Q: The target is a bacterial Clan AA aspartic protease.

Target sequence: MILTGRIDEKNQLWVSMTVGGLHSKQTIEALIDTGFNGELLLPLQIAIPLGLQLAGAAPYRLADGSISQQMLFTANIGWGTTSRTATVNVVNSDTALIGGGLLHGYILLVDFQKKQLVIKEPGVDEPSPSQPPSKKSKSSTLKKKGGK

Starting minibinder: MLLEEVFGEEAREIMKKLEEHMEKYGDDDDWFSNFIILRAILKYIEKLIKKLAKGSKEEREQLREQIKDLVKNAKKMMELMEKFLEKLEEEEE

A model of the two together, with the target as the first chain:
């Protein structure tokens, strides 16, 4: 999978993706935020009309001893050639975020000089089925003893 | 009220407990966020119900399905938040 995003004039990293709920599917732009360790964070105005399925909540204890509970939702997402479920945090904000949880297992490439943003699978080492060699590969056909 | 008419009388008691918790712990980000999400869902349901009165036959059918699923989500969310409050009360006792 290779997904191309964009870098804006403020050097923010944007990726287009689809988010599907129970009744609707919407294409959104989401900001990559490696400091967010969840998978996907959606503003209320995007999440509620989609009708996301409530996944549940897990209580946890804060440092002051109080108990907190965070509601999580589930969405079907499409990004690049990938379709999967994702957990969703819903907040009162203006910007959707892609966090480290969704980026996990991918290579994030950012070139601020060329304004290039790419997310890809680490399957570069996976054998490509029967790719023909290019003409330049023919120039390096000396395979004997390490191809010279 | 819309709450009782759509969700039943028990929902009023659940929402009252949640509101009381919010008054005590309204600065807790997770509880505040959860309650805001629930209120936003309920408000959106009300908006869609108002659209039913003005919609075409096809629009009304789609709105009813959307409302039905939003109501299911809101009920489940109220149940989970109520269970969390019960767990807190048990730990304090």
């Amino acid at each position: 999978m290779i997904l191309t995003g964009r870098i804006d004039e403020k050097n923010q990293l944007w990726v287009s993706m689809t988010v599907g709920g129970l009744h609707s599917k919407q294409t959104i732009e989401a900001l990559i935020d490696t400091g967010f360790n969840g998978e996907l964070l959606l503003p209320l105005q995007i999440a509620i009309p989609l009708g996301l399925q409530l996944a549940g909540a897990a209580p946890y204890r804060l440092a002051d001893g109080s108990i907190s509970q965070q509601m999580l939702f589930t969405a079907n997402i499409g990004w690049g050639t990938t379709s999967r479920t994702a957990t969703v945090n819903v907040v009162n904000s203006d910007t959707a975020l892609i966090g480290g949880g969704l980026l996990h297992g991918y290579i994030l490439l950012v070139d601020f000089q060329k304004k290039q943003l790419v997310i890809k699978e680490p399957g570069v080492d996976e054998p490509s089925p029967s790719q023909p060699p290019s003409k330049k590969s023919k120039s390096s056909t000396l395979k004997k003893k390490g191809g010279k | 009220m819309l709450l009782e008419e759509v969700f039943g009388e028990e929902a009023r008691e659940i929402m009252k407990k949640l509101e009381e918790h919010m008054e005590k712990y309204g600065d807790d980000d997770d509880w505040f966020s959860n309650f805001i999400i629930l209120r936003a869902i309920l408000k959106y349901i009300e908006k869609l119900i108002k659209k039913l009165a003005k919609g075409s036959k096809e629009e009304r059918e789609q709105l009813r399905e959307q409302i039905k699923d939003l109501v299911k989500n809101a009920k489940k969310m109220m149940e989970l938040m109520e269970k969390f409050l019960e767990k807190l009360e048990e730990e304090e006792e």

A: All structures and binding outcomes here are computed predictions, not measurements.

Q: The first mutant has the swaps E65D and D69G. Binder E65 hydrogen-bonds through its backbone to target H23, while D69 hydrogen-bonds to that histidine and rests against target L22 and H23. How does it bind compared with the start?

A: It is predicted to bind about equally, so the starting design stays. Both new residues only graze target H23, suggesting that the old contacts add little.

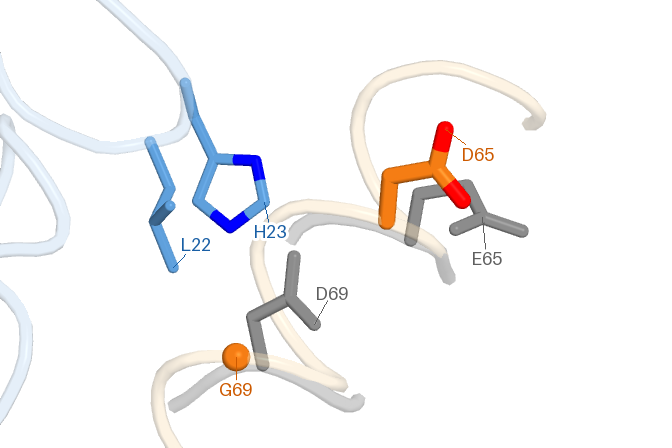
Binder E65D and D69G near target L22 and H23, with old side chains gray, new ones orange and target residues blue. Throughout, dashed lines are the polar contacts of just the one model drawn; the text counts only contacts that most of the models share.

Q: Binder N34 hydrogen-bonds to the backbone of target Q69 and M71 and leans on M71; binder L88 touches target I67. How do N34K and L88M change affinity?

A: They probably lower it, by the prediction. K34 loses the bond to target M71, and M88 has no lasting contact. Either loss could be responsible.

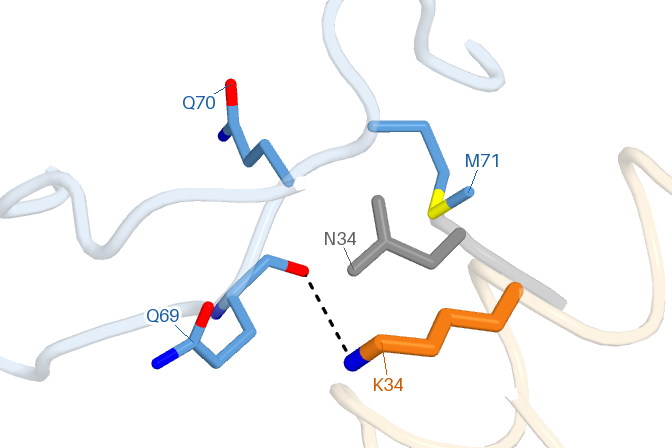
Binder N34K beside target Q69, Q70 and M71.

Q: Binder W31, in a loop, brushes target Q69, and E89 in helix 4 has no steady contact. Do W31L and E89A bring stronger binding?

A: Yes, stronger binding is predicted, and both are carried forward. Neither new residue holds onto the target, though binder A40 now meets target L44 and some other contacts disappear. The contacts don't clearly explain the gain.

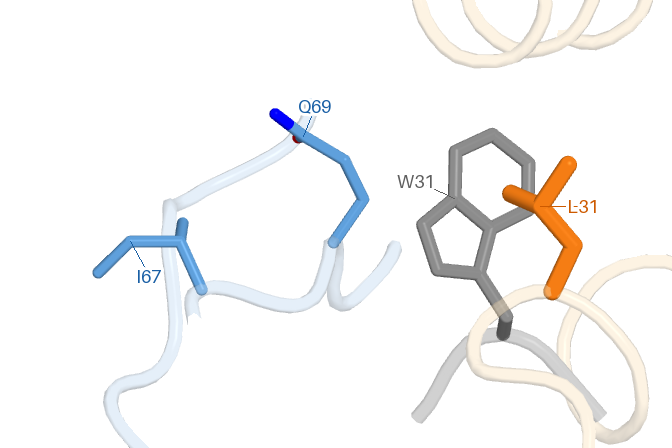
Binder W31L near target I67 and Q69.

Q: Binder D30 lies against target S68, hydrogen-bonding to it through its own backbone, and binder K76 rests on target L54. What do D30Y and K76D do to binding?

A: They erode predicted binding severely. The mutant cannot be placed reliably on the target. A bulky ring in the loop or a carboxylate beside leucine might be the cause.

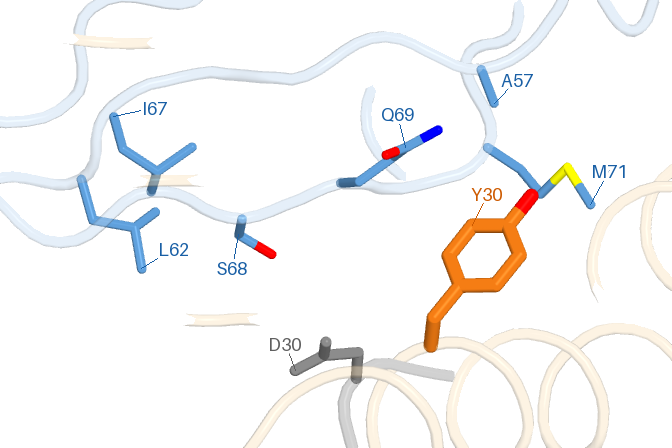
Binder D30Y with target A57, L62, I67, S68, Q69 and M71.

Q: Is D30N alone, at that same contact with target S68, an upgrade over the best design so far?

A: Yes, it's a predicted upgrade, and it is kept. N30 still touches target S68, without the hydrogen bond, while binder L80 gains contacts with target G56 and Q69. Removing the charge at nearly constant size may help the loop settle.

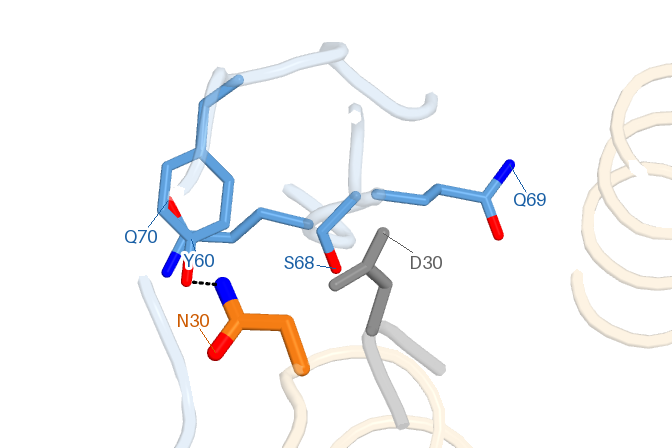
Binder D30N near target Y60, S68, Q69 and Q70, with the old binder overlaid on the new pose.

Q: Binder S33 in helix 3 makes no consistent target contact. How does the S33L mutant compare with the best design so far?

A: It is predicted to bind far more weakly. No dependable bound arrangement emerges, so contacts offer no explanation; leucine may be awkward to accommodate here.

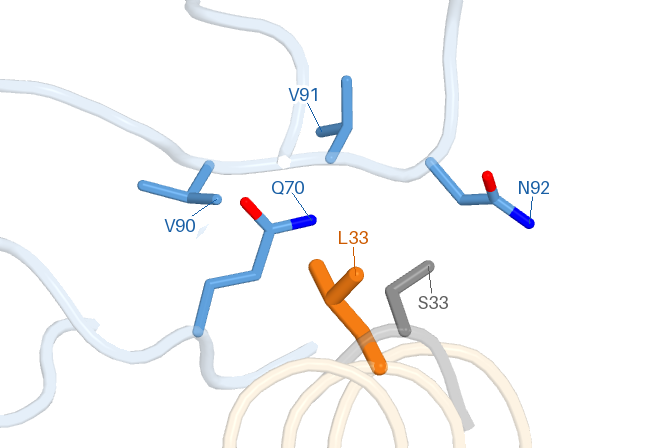
Binder S33L with target Q70, V90, V91 and N92.

Q: Binder Y44, also in helix 3, covers target I48 and P49. How does Y44D change affinity?

A: It probably lowers it greatly, as modelled. The binder's placement becomes uncertain. A short, charged side chain is presumably a poor substitute for a ring over this nonpolar patch.

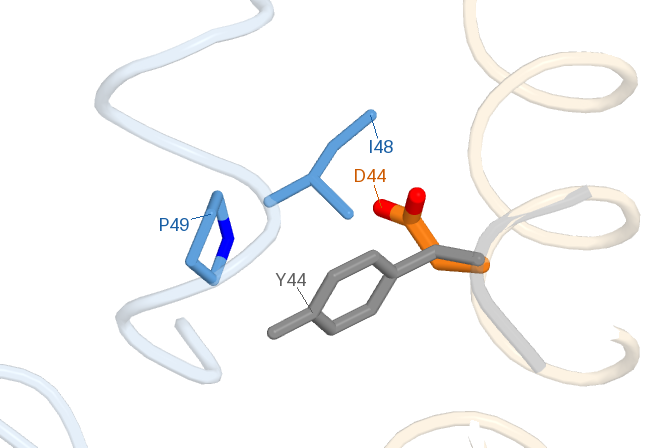
Binder Y44D near target I48 and P49, with the mutant overlaid on the earlier design's pose.

Q: N34I replaces the binder asparagine that bonds to the backbone of target Q69 and M71. Does it strengthen binding?

A: No, predicted binding roughly matches the best design so far, which stays. I34 nestles against both target residues, and binder N30 gains a backbone hydrogen bond with target Q69. These contacts may offset the lost bonds.

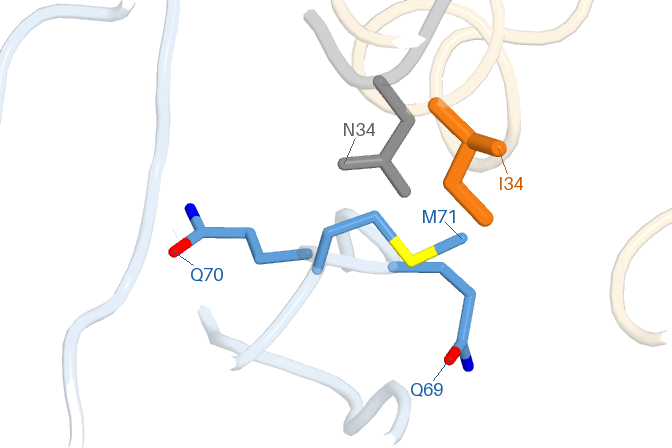
Binder N34I beside target Q69, Q70 and M71.

Q: In helix 4, binder K76 touches target L54. Binder L80 touches target G56, A57 and M71, and its backbone bonds to target Q69. What do K76N and L80Y do?

A: They erode predicted binding. N76 hardly reaches target L54; Y80 keeps target A57 and M71 and bonds to Q69, but leaves G56. Binder M81 also loses target M71. Poorer nonpolar packing is a plausible cause, from either swap.

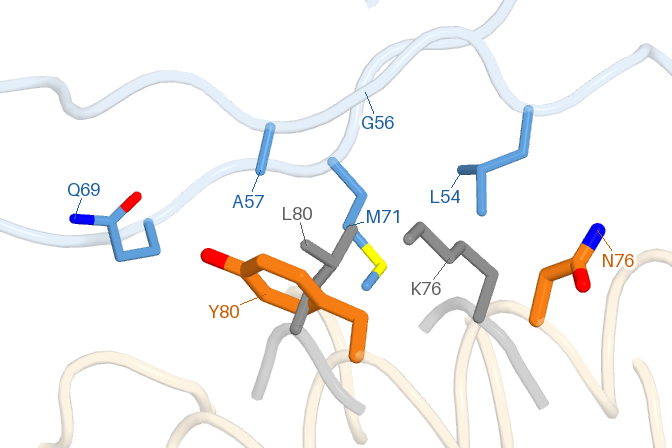
Binder K76N and L80Y with target L54, G56, A57, Q69 and M71.

Q: Binder N34 bonds to the backbone of target Q69 and M71, and binder Q66 sits against target H23. Is N34D with Q66M an upgrade?

A: Yes, it's a computed upgrade, and both swaps stay. D34 hydrogen-bonds to target Q69 and the M71 backbone, and touches Q70 and M71. M66 remains against target H23, joined by binder L70. Aspartate may suit the strand's hydrogen-bond donors, or methionine the histidine ring; the credit cannot be divided.

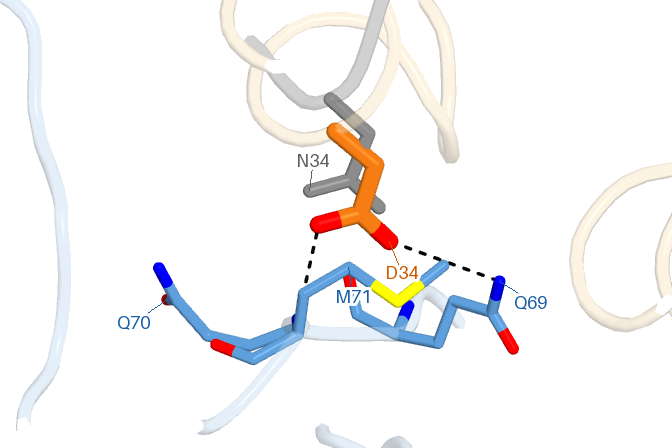
Binder N34D beside target Q69, Q70 and M71.

Q: Binder S33 now skims target V90, and binder L80 lies on target G56 and M71. How does a mutant with S33L and L80M bind?

A: More weakly than the best design so far, in the prediction. Yet L33 reaches target V91, and M80 adds target A57. These extra contacts don't explain the decline, though S33L is suspect given its earlier result alone.

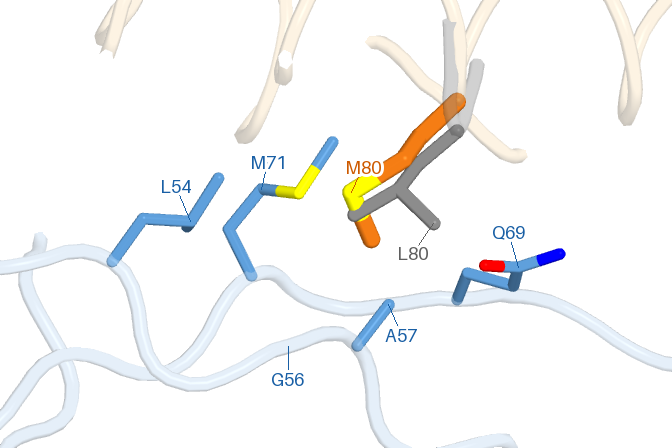
Binder L80M with target L54, G56, A57, Q69 and M71.

Q: Binder F84 in helix 4 spans target I67, S68 and Q69. How does F84M change affinity?

A: It is expected to lower it. M84 retains only target Q69, and binder N30 and L31 each lose a contact. A broad ring probably covers this strand better than a flexible chain.

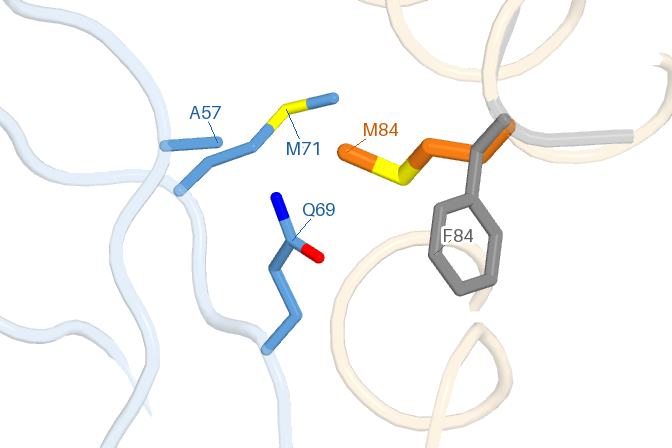
Binder F84M near target A57, Q69 and M71, with the old binder overlaid on the new pose.

Q: Binder I37 fits against target L44, F73 and V90, and binder Y44 against target I48 and P49. Do I37P and Y44S bring stronger binding?

A: No, predicted binding weakens drastically, with no trustworthy bound structure. Proline may distort helix 3, and serine is probably too small and polar to replace the ring.

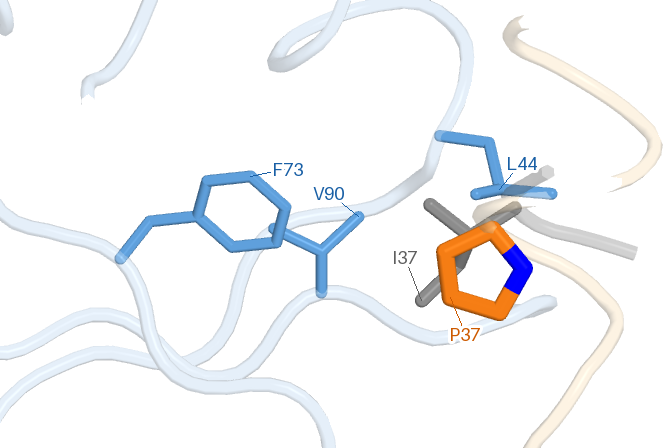
Binder I37P with target L44, F73 and V90.

Q: Binder I41 touches target I48, while binder S33 just brushes target V90. What do S33L and I41R do to binding?

A: They erode modelled binding sharply. L33 finds no stable partner. R41 hydrogen-bonds to the backbone of target L52, while binder N73 loses its bond there, binder D69 its bond to target H23, and binder K76 its contact with target L54. Arginine may disrupt a nonpolar site, but S33L could account for much of the drop.

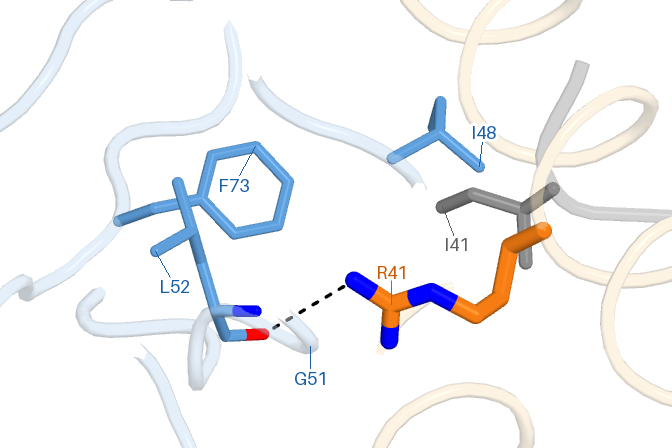
Binder I41R with target I48, G51, L52 and F73.

Q: Binder E91, near the end of helix 4, scarcely meets target I67. Is E91V an upgrade?

A: No, it's a predicted sideways move and isn't kept. V91 has no persistent contact, so this position probably matters little.

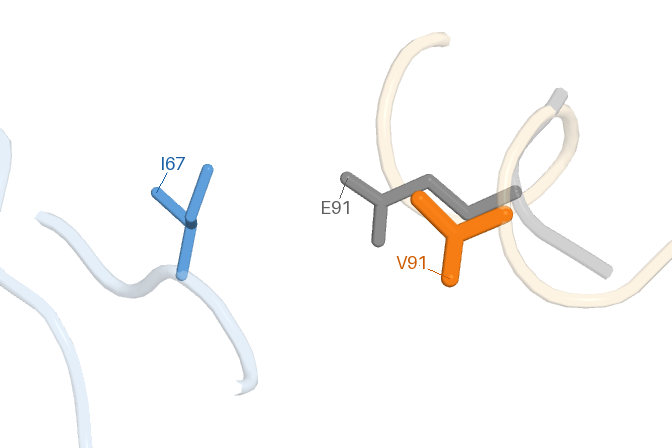
Binder E91V near target I67.

Q: Binder D28 sits in a loop without steady target contact. How does the D28V mutant bind?

A: It is predicted to bind more weakly than the best design so far. V28 makes no steady contact either, so the interface doesn't explain it. Aspartate may favor the loop's shape.

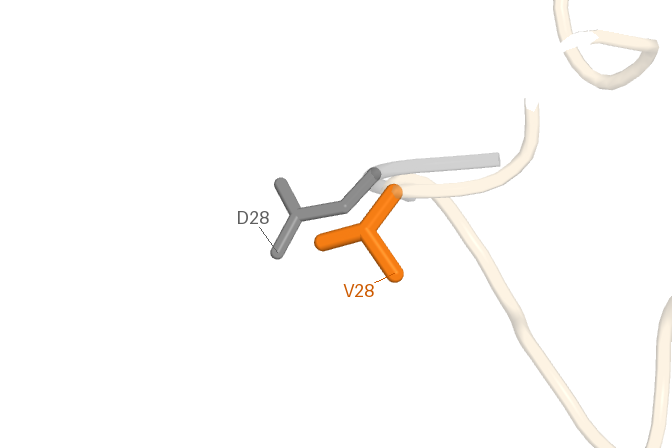
Binder D28V, with no target residue close enough to draw.

Q: Which design comes out best overall?

A: The one carrying D30N, W31L, N34D, Q66M and E89A. It is predicted to bind far better than the start, with a confidently modelled interface.

Its sequence: MLLEEVFGEEAREIMKKLEEHMEKYGDDDNLFSDFIILRAILKYIEKLIKKLAKGSKEEREQLREMIKDLVKNAKKMMELMEKFLEKLAEEEE

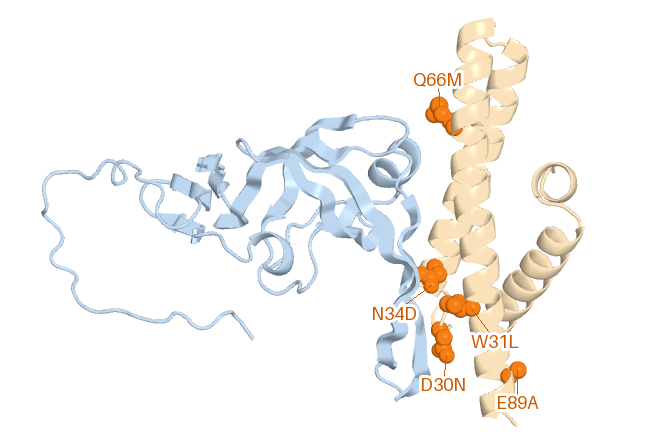
The final complex, with the target pale blue, the binder pale orange and side chains that differ from the start as orange spheres.

Q: What does this target want from a binder?

A: The predictions favor a largely nonpolar face on two helices. In helix 3, binder I37 covers target L44, F73 and V90, while binder I41 and the Y44 ring cover the patch at target I48 and P49. In helix 4, binder K76, M77, L80 and M81 cover target L54, G56 and M71, and an aromatic ring at binder position 84 lies along target I67 to Q69. Of these, only Y44 and F84 are tested singly.

Around that face, they favor neutral asparagine at binder position 30, beside target S68. Binder D34, bonding to target Q69 and M71, is favored jointly with binder M66 against target H23, as is the binder pair L31 and A89. Binder N73 adds hydrogen bonds to the backbone of target L52 and L54.

On the binder, the predictions disfavor losing the rings at 44 and 84, leucine at 33 and valine at 28. Paired swaps also caution against proline at 37, arginine at 41 and short polar residues at 76. Extra contacts alone do not ensure better predicted binding.